# Mutational analysis of a nanobody against an HNH domain-containing protein

The target is an HNH domain-containing protein with the sequence: MNEKECRERANEREAGYCALCGLYLPLTLHHRKKRSQGGKWDLTNCVMVCGHGTKGCHGWIENNPNAAEDKGFHVRPWQNPAETPLLYQGRQALLTEEGTVEHVS

The starting nanobody, numbered sequentially along its chain, is: QVQLVESGGGLVQAGGSLRLSCAASRRRVYMVDRAWFRQAPGKEREFVAKIDADDGSTTYGDSVKGRFTISRDNAEYLVYLQMDSLKPEDTAVYYCAAQPIGFSITRASDIDYWGQGTQVTVSS

Predicted complex (target, then binder):
């Protein structure tokens, strides 16, 4: 999947609701695994979150790396995003390559 | 979208107590700071109290410290404001507010999510 396709599909999945907080706000793309660490343009790795830079959930994720990892919004280079749960709008879930959210609890 | 609904306002004598509640219409909200503001006639909205989404820490406006307590019930997505030792100057419309973590919640101009307000009237 290329960048353009991934952004479109991730936007469709989130539908304006932040993947972390669940509020309806302007969203920014976040890579759970950094591209420099092997993170891919796919629907298991890319999520849409509110804010940007140091603001909103995006800013919180960037400013709180250990807490964000505990919530599944940072993924280590040796981990697979498809197998790493996240707290998607407060509920533990797996993101699928097909663009669905599978709740695991 | 998300809507906030306050309840528990009313008329009370000075020295009395009231408990306000704020419910969120959407249960899939997480890492959201919650606050109370109030607006007396002819005045701007004033910060009253906040509760941090992450660690649950609380902050109060100077005029209400020691008299008001903010708390939450995460399972029900409810936030409360316990108001004790009420004074006539506490008379206002009380609004709950919500903001994603990482945005300011102490300045009314920065807040995206407001309830409709509930009237509190303290008689002397």
């Amino acid at each position: 999947m290329n960048e353009k396709e991934c952004r479109e599909r991730a936007n469709e999945r989130e539908a304006g609701y932040c993947a972390l907080c669940g509020l309806y706000l302007p969203l920014t793309l976040h890579h759970r695994k950094k591209r420099s660490q092997g993170g891919k343009w796919d629907l298991t790795n890319c999520v849409m979150v509110c804010g940007h830079g140091t603001k909103g959930c995006h800013g919180w994720i960037e400013n709180n790396p250990n807490a964000a990892e505990d919530k599944g919004f940072h993924v280590r280079p040796w981990q697979n995003p498809a197998e790493t749960p996240l707290l998607y709008q407060g509920r533990q879930a797996l993101l699928t390559e097909e663009g669905t959210v599978e709740h695991v609890s | 979208q998300v809507q906030l609904v306050e309840s528990g306002g009313g008329l009370v004598q000075a020295g009395g107590s009231l408990r306000l509640s704020c419910a969120a219409s959407r249960r899939r909200v997480y890492m959201v700071d919650r606050a109370w503001f109030r607006q007396a006639p002819g005045k701007e909205r004033e910060f009253v109290a906040k509760i941090d989404a992450d660690d649950g820490s609380t902050t109060y406006g100077d005029s209400v410290k020691g008299r008001f307590t903010i708390s939450r019930d995460n399972a029900e997505y409810l936030v409360y404001l316990q108001m004790d030792s009420l004074k006539p100057e506490d008379t206002a419309v009380y609004y709950c507010a919500a903001q994603p973590i990482g945005f300011s919640i102490t300045r009314a101009s920065d807040i995206d999510y407001w309830g409709q307000g509930t009237q509190v009237t303290v008689s002397s």

All structures and binding changes here are computational predictions, not measurements.

Round 1. The starting nanobody, which is the first working design, takes three mutations: arginine 28 to asparagine, valine 29 to leucine and isoleucine 101 to valine. Predicted affinity is essentially unchanged, and none is kept. In the binder's CDR1 loop, residue 28 remains peripheral and Leu29 packs more fully against target Leu23. In CDR3, Val101 retains contact with target Trp60 and adds packing against Cys57.

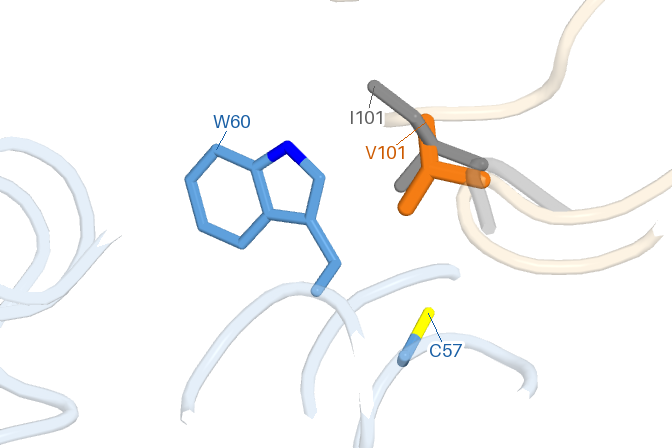
Isoleucine 101 to valine beside target Cys57 and Trp60, with the old side chain gray, the new one orange and target residues blue. These views use one predicted model apiece and draw its polar contacts as dashes; only those that persist from model to model count as bonds in the text.

Round 2. Mutating arginine 28 to alanine, phenylalanine 103 to leucine and alanine 108 to glutamate lowers computed binding, so the set is dropped. In CDR3, Leu103 no longer reaches target Gly51, and binder Arg26 and Ile101 lose hydrogen bonds to the target backbone. Ala28 and Glu108 make little or no contact.

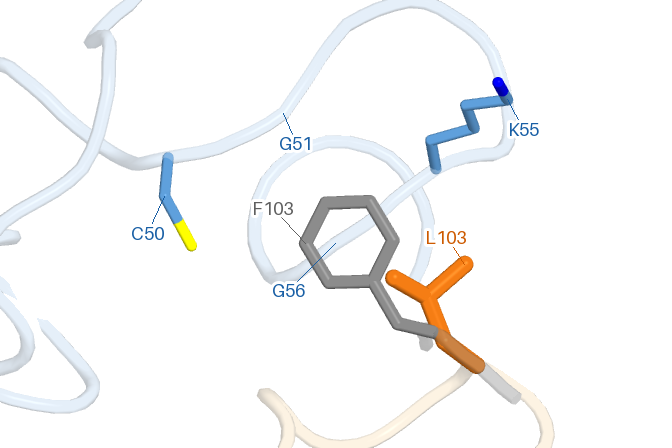
Phenylalanine 103 to leucine near target Gly51, Lys55 and Gly56.

Round 3. With tyrosine 30 to glutamine, methionine 31 to glutamine and valine 32 to tryptophan, the variant is far inferior by the score and is discarded. The original CDR1 residues cover target Leu20, Leu23, Trp60, Lys71 and Leu87. The variant cannot be placed reliably, so loss of hydrophobic packing is only a plausible cause.

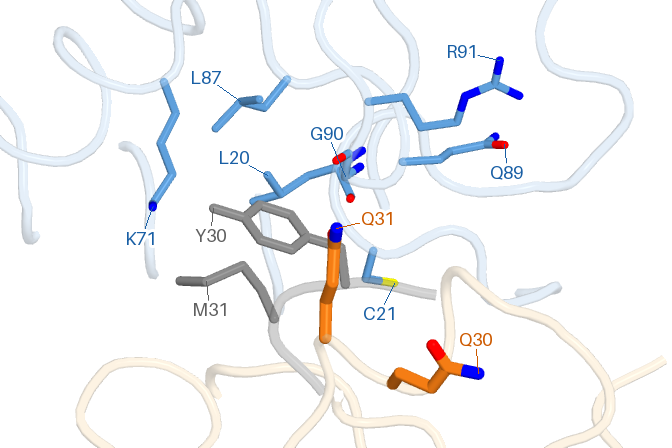
Tyrosine 30 and methionine 31 to glutamine, overlaid on the earlier pose near target Leu20, Lys71 and Leu87.

Round 4. Arginine 28 to asparagine, valine 29 to leucine and phenylalanine 103 to glutamate together increase predicted affinity, giving a new working design. Leu29 rests against target Gly22 and Leu23, which valine only grazes. Glu103 hydrogen-bonds to the backbone of target Gly56, and its charge may suit neighboring Lys55. The gain comes despite lost backbone hydrogen bonds at binder Ile101 and Gly102.

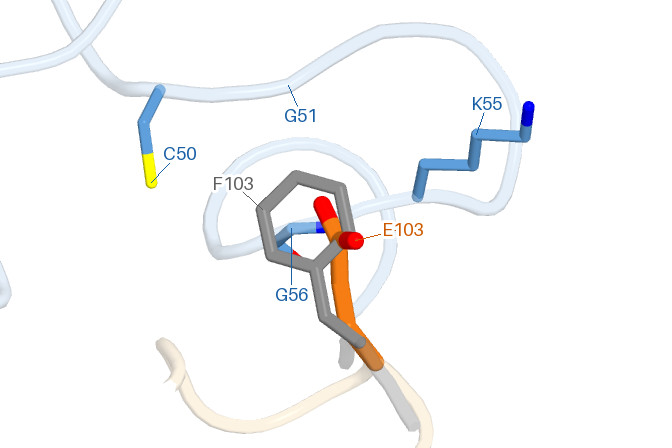
Phenylalanine 103 to glutamate near target Gly51, Lys55 and Gly56.

Round 5. Isoleucine 101 to valine alone leaves computed binding level and is not adopted. Either side chain lies against target Trp60. This variant differs from that of round 1 only at position 103, which points to Glu103 as a source of the round 4 gain.

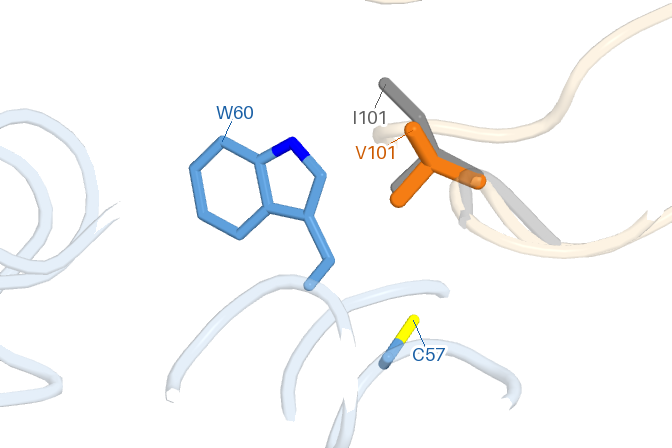
Isoleucine 101 to valine beside target Cys57 and Trp60.

Round 6. Arginine 26 to lysine, asparagine 28 to glycine and tyrosine 113 to tryptophan are expected to give a much weaker binder and are rejected. In CDR1, Arg26 lies against target Tyr17 and hydrogen-bonds to Gln89 and the Gly22 backbone, whereas lysine holds no steady contact despite its equal charge. In CDR3, Trp113 keeps target Leu23 but loses Leu25 and the hydrogen bond to the Tyr24 backbone.

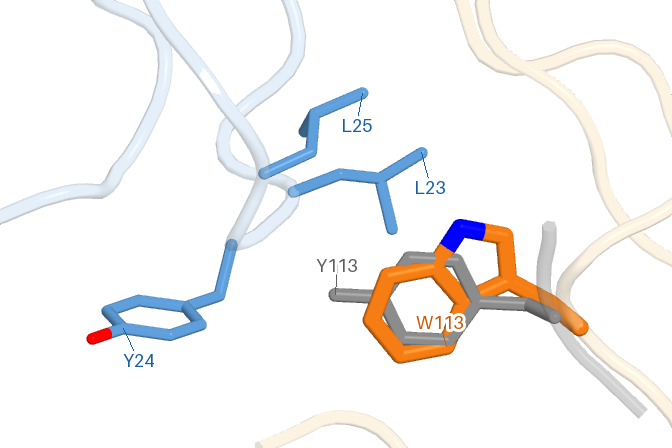
Tyrosine 113 to tryptophan beside target Leu23, Tyr24 and Leu25.

Round 7. After asparagine 28 to tyrosine, tyrosine 30 to phenylalanine and valine 32 to threonine, predicted affinity decreases sharply, and the working design stands. Lacking the hydroxyl, Phe30 loses the hydrogen bond to target Lys71, along with packing against Lys71 and Gln89. Binder Arg26 also loses its hydrogen bonds. Contacts at positions 28 and 32 change little, though those mutations may contribute.

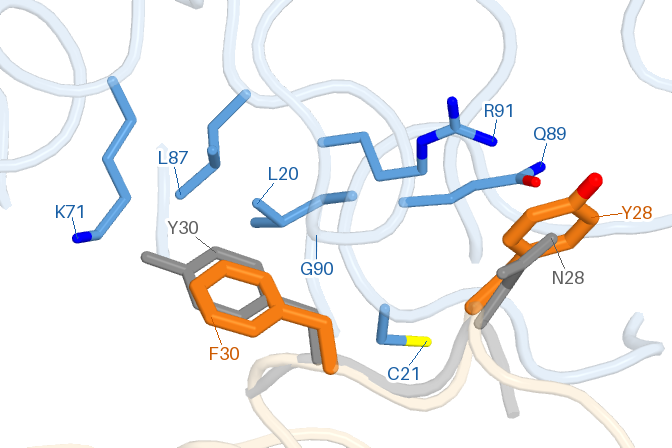
Tyrosine 30 to phenylalanine and asparagine 28 to tyrosine near target Lys71, Gln89 and Arg91.

Round 8. Arginine 26 to glutamate, leucine 29 to glutamate and isoleucine 101 to valine send computed binding far down and are discarded. Glu26 still meets target Tyr17 but cannot donate arginine's hydrogen bonds. Glu29 gives up packing against target Gly22 and Leu23, probably because a carboxylate suits that nonpolar patch poorly.

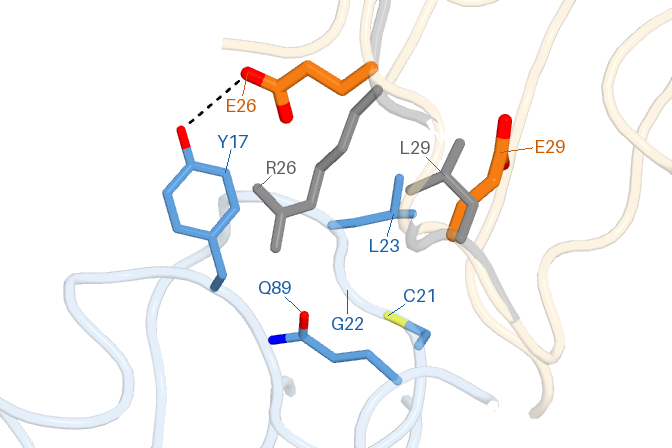
Arginine 26 and leucine 29 to glutamate near target Tyr17, Gly22, Leu23 and Gln89.

Round 9. The combination of arginine 26 to threonine, proline 100 to valine and tyrosine 113 to leucine is far inferior by the score and is dropped. In the working design, Pro100 of CDR3 sits among target Leu23, Leu25, Cys50 and Gly56. All three mutations replace interface residues, but without a dependable predicted complex, the new contacts are unknown.

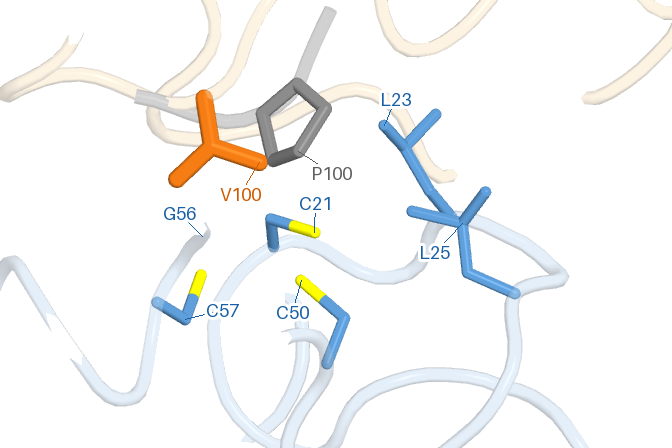
Proline 100 to valine near target Leu23, Leu25 and Cys50.

Round 10. Arginine 26 to asparagine, tyrosine 30 to valine and isoleucine 101 to valine decrease predicted affinity and are not kept. Asn26 disengages, and Val30 retains only target Gly90 from tyrosine's broad footprint. Binder Arg27 takes over contacts with target Tyr17 and Gln89, which may cushion the loss.

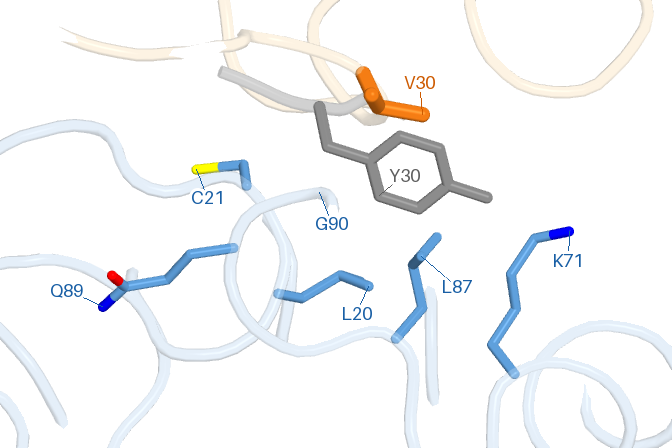
Tyrosine 30 to valine near target Leu20, Lys71, Leu87 and Gly90.

Round 11. With aspartate 52 to glutamate, isoleucine 101 to valine and serine 109 to glutamate, computed binding holds steady, and the working design remains. Positions 52 in CDR2 and 109 in CDR3 have no persistent target contact before or after, and Val101 preserves the packing against target Trp60.

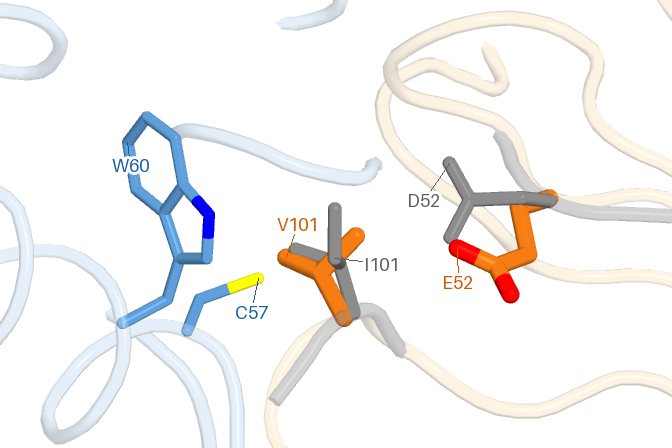
Isoleucine 101 to valine and aspartate 52 to glutamate, with target Cys57 and Trp60.

Round 12. Aspartate 112 to asparagine is expected to make a stronger binder and enters the working design. This CDR3 residue contacts target Leu25 in both forms, and a neutral amide is probably easier to place against leucine than a charged carboxylate. Binder Gly102 also regains its backbone hydrogen bond with target Gly56.

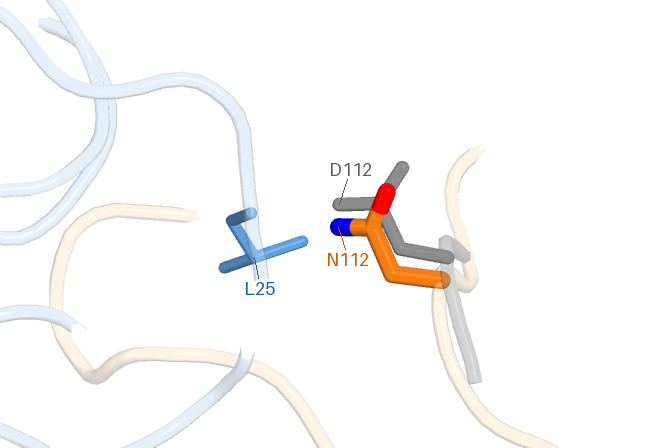
Aspartate 112 to asparagine beside target Leu25.

Round 13. Tyrosine 30 to isoleucine lowers predicted affinity and is rejected. Ile30 packs only against target Gly90, losing Leu20, Leu87, Gln89 and the hydrogen bonds to Cys21 and Lys71. Binder Arg26 also releases target Tyr17 and Gln89. This single mutation suggests that hydrophobicity alone cannot replace tyrosine's reach and hydroxyl.

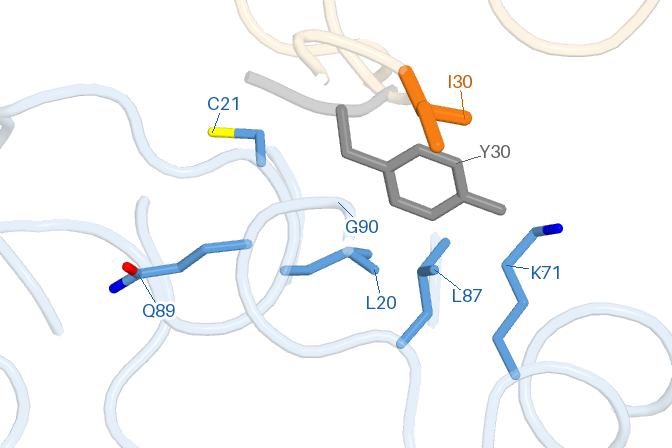
Tyrosine 30 to isoleucine near target Cys21, Lys71, Leu87 and Gly90.

Round 14. On mutation of glycine 102 to phenylalanine, computed binding goes down steeply, so glycine stays. The new ring reaches target Trp60, but the backbone hydrogen bond with Gly56 disappears. Glycine's small size or backbone freedom probably lets CDR3 approach this target loop closely.

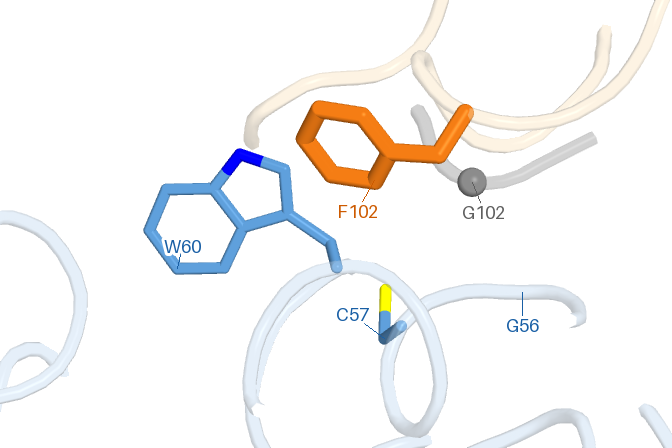
Glycine 102 to phenylalanine near target Gly56, Cys57 and Trp60.

Round 15. Tyrosine 30 to glutamine, valine 32 to isoleucine and isoleucine 101 to leucine are expected to yield a far weaker binder and are discarded. Gln30 merely brushes target Lys71 and Leu87, Ile32 loses Cys21, and Leu101 keeps Trp60. Binder Arg26 and Asn28 lose hydrogen bonds to target Gln89. Removing Tyr30 is a likely contributor, given round 13.

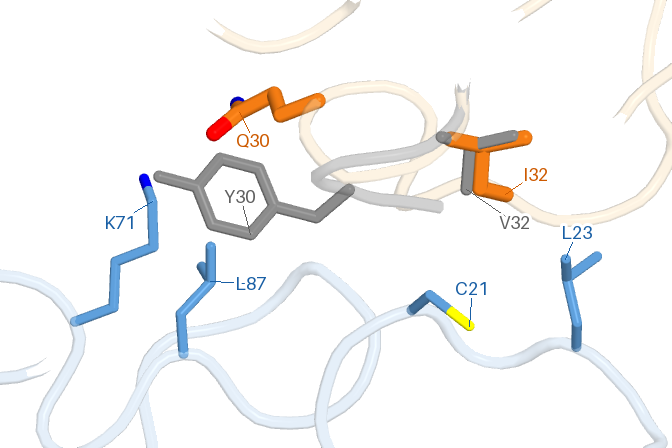
Tyrosine 30 to glutamine and valine 32 to isoleucine near target Cys21, Leu23, Lys71 and Leu87, with the old binder overlaid on the new pose.

Round 16. A variant with glutamine 99 to asparagine, isoleucine 101 to valine and glutamate 103 to methionine is superior by the score and becomes the working design. Val101 adds packing and a backbone hydrogen bond with target Cys57. Met103 still touches target Gly56 but loses the hydrogen bond there and the Lys55 contact. Residue 99 only grazes target Leu23 in either form.

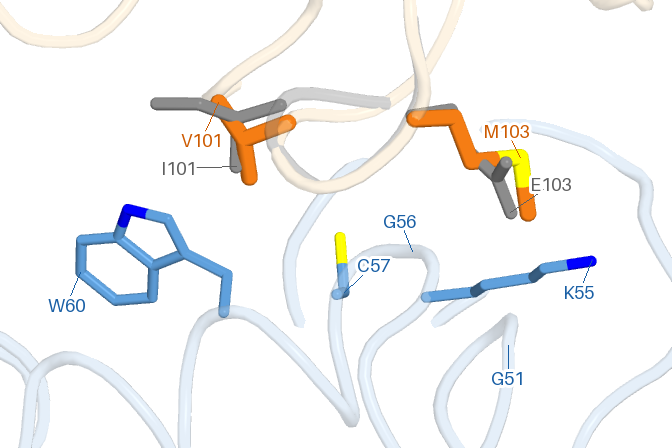
Glutamate 103 to methionine and isoleucine 101 to valine near target Lys55, Gly56, Cys57 and Trp60.

Round 17. Methionine 31 to leucine, proline 100 to leucine and glycine 102 to histidine greatly decrease predicted affinity and are dropped. No reliable complex emerges. The replaced residues engage target Leu20, Trp60, Leu23, Leu25 and Gly56, and bulk at binder position 102 may again interfere, although its effect is not isolated here.

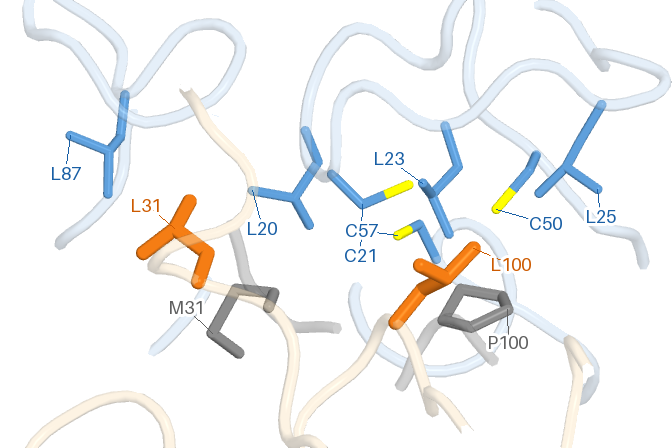
Proline 100 and methionine 31 to leucine near target Leu20, Leu23, Leu25 and Cys50.

Round 18. Reverting methionine 103 to glutamate leaves computed binding about the same, so methionine remains. Glutamate restores contact with target Lys55 and the hydrogen bond to Gly56 without net benefit. The round 16 gain therefore probably involves Asn99, alone or with Val101, although the contacts of Asn99 do not explain it.

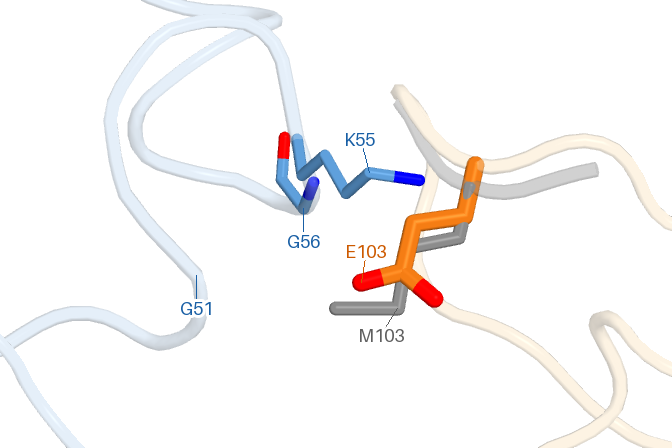
Methionine 103 to glutamate near target Gly51, Lys55 and Gly56.

The best design is that of round 16, carrying Asn28, Leu29, Asn99, Val101, Met103 and Asn112. Its interface is confidently predicted, and it is expected to be a much stronger binder than the starting nanobody.

Its sequence is: QVQLVESGGGLVQAGGSLRLSCAASRRNLYMVDRAWFRQAPGKEREFVAKIDADDGSTTYGDSVKGRFTISRDNAEYLVYLQMDSLKPEDTAVYYCAANPVGMSITRASDINYWGQGTQVTVSS

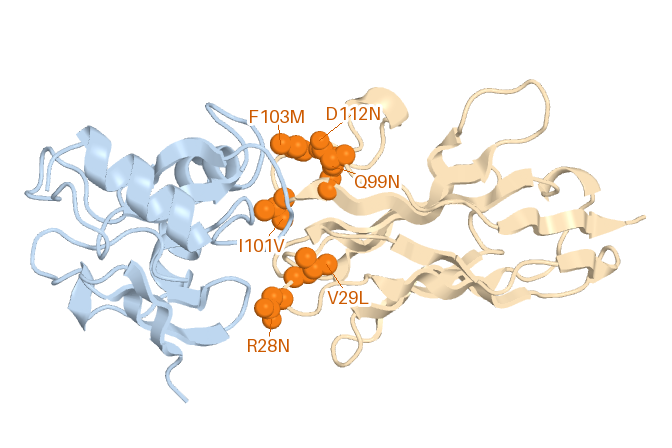
The final complex, with the target pale blue, the binder pale orange and side chains that differ from the start as orange spheres.

Against this target, the predictions favor a binder that covers the largely hydrophobic loop from Leu20 to Leu25 and forms hydrogen bonds around it. In CDR1, they favor tyrosine at 30, spanning target Leu20, Lys71 and Leu87, and arginine at 26, bridging Tyr17, Gly22 and Gln89. Nonpolar binder residues at 29, 31, 32 and 100, together with Tyr113, complete the cover. Of these, only Tyr30 is tested alone.

In CDR3, the predictions favor glycine at 102 against target Gly56, valine or isoleucine at 101 against Trp60, and neutral asparagine at 112 beside Leu25. Binder position 103 accepts glutamate or methionine about equally, and asparagine at 99 may help. The predictions disfavor replacing Tyr30, adding bulk at 102, and combinations that remove Arg26 or put polar side chains on the hydrophobic contacts. Acidic mutations away from the interface show no computed benefit.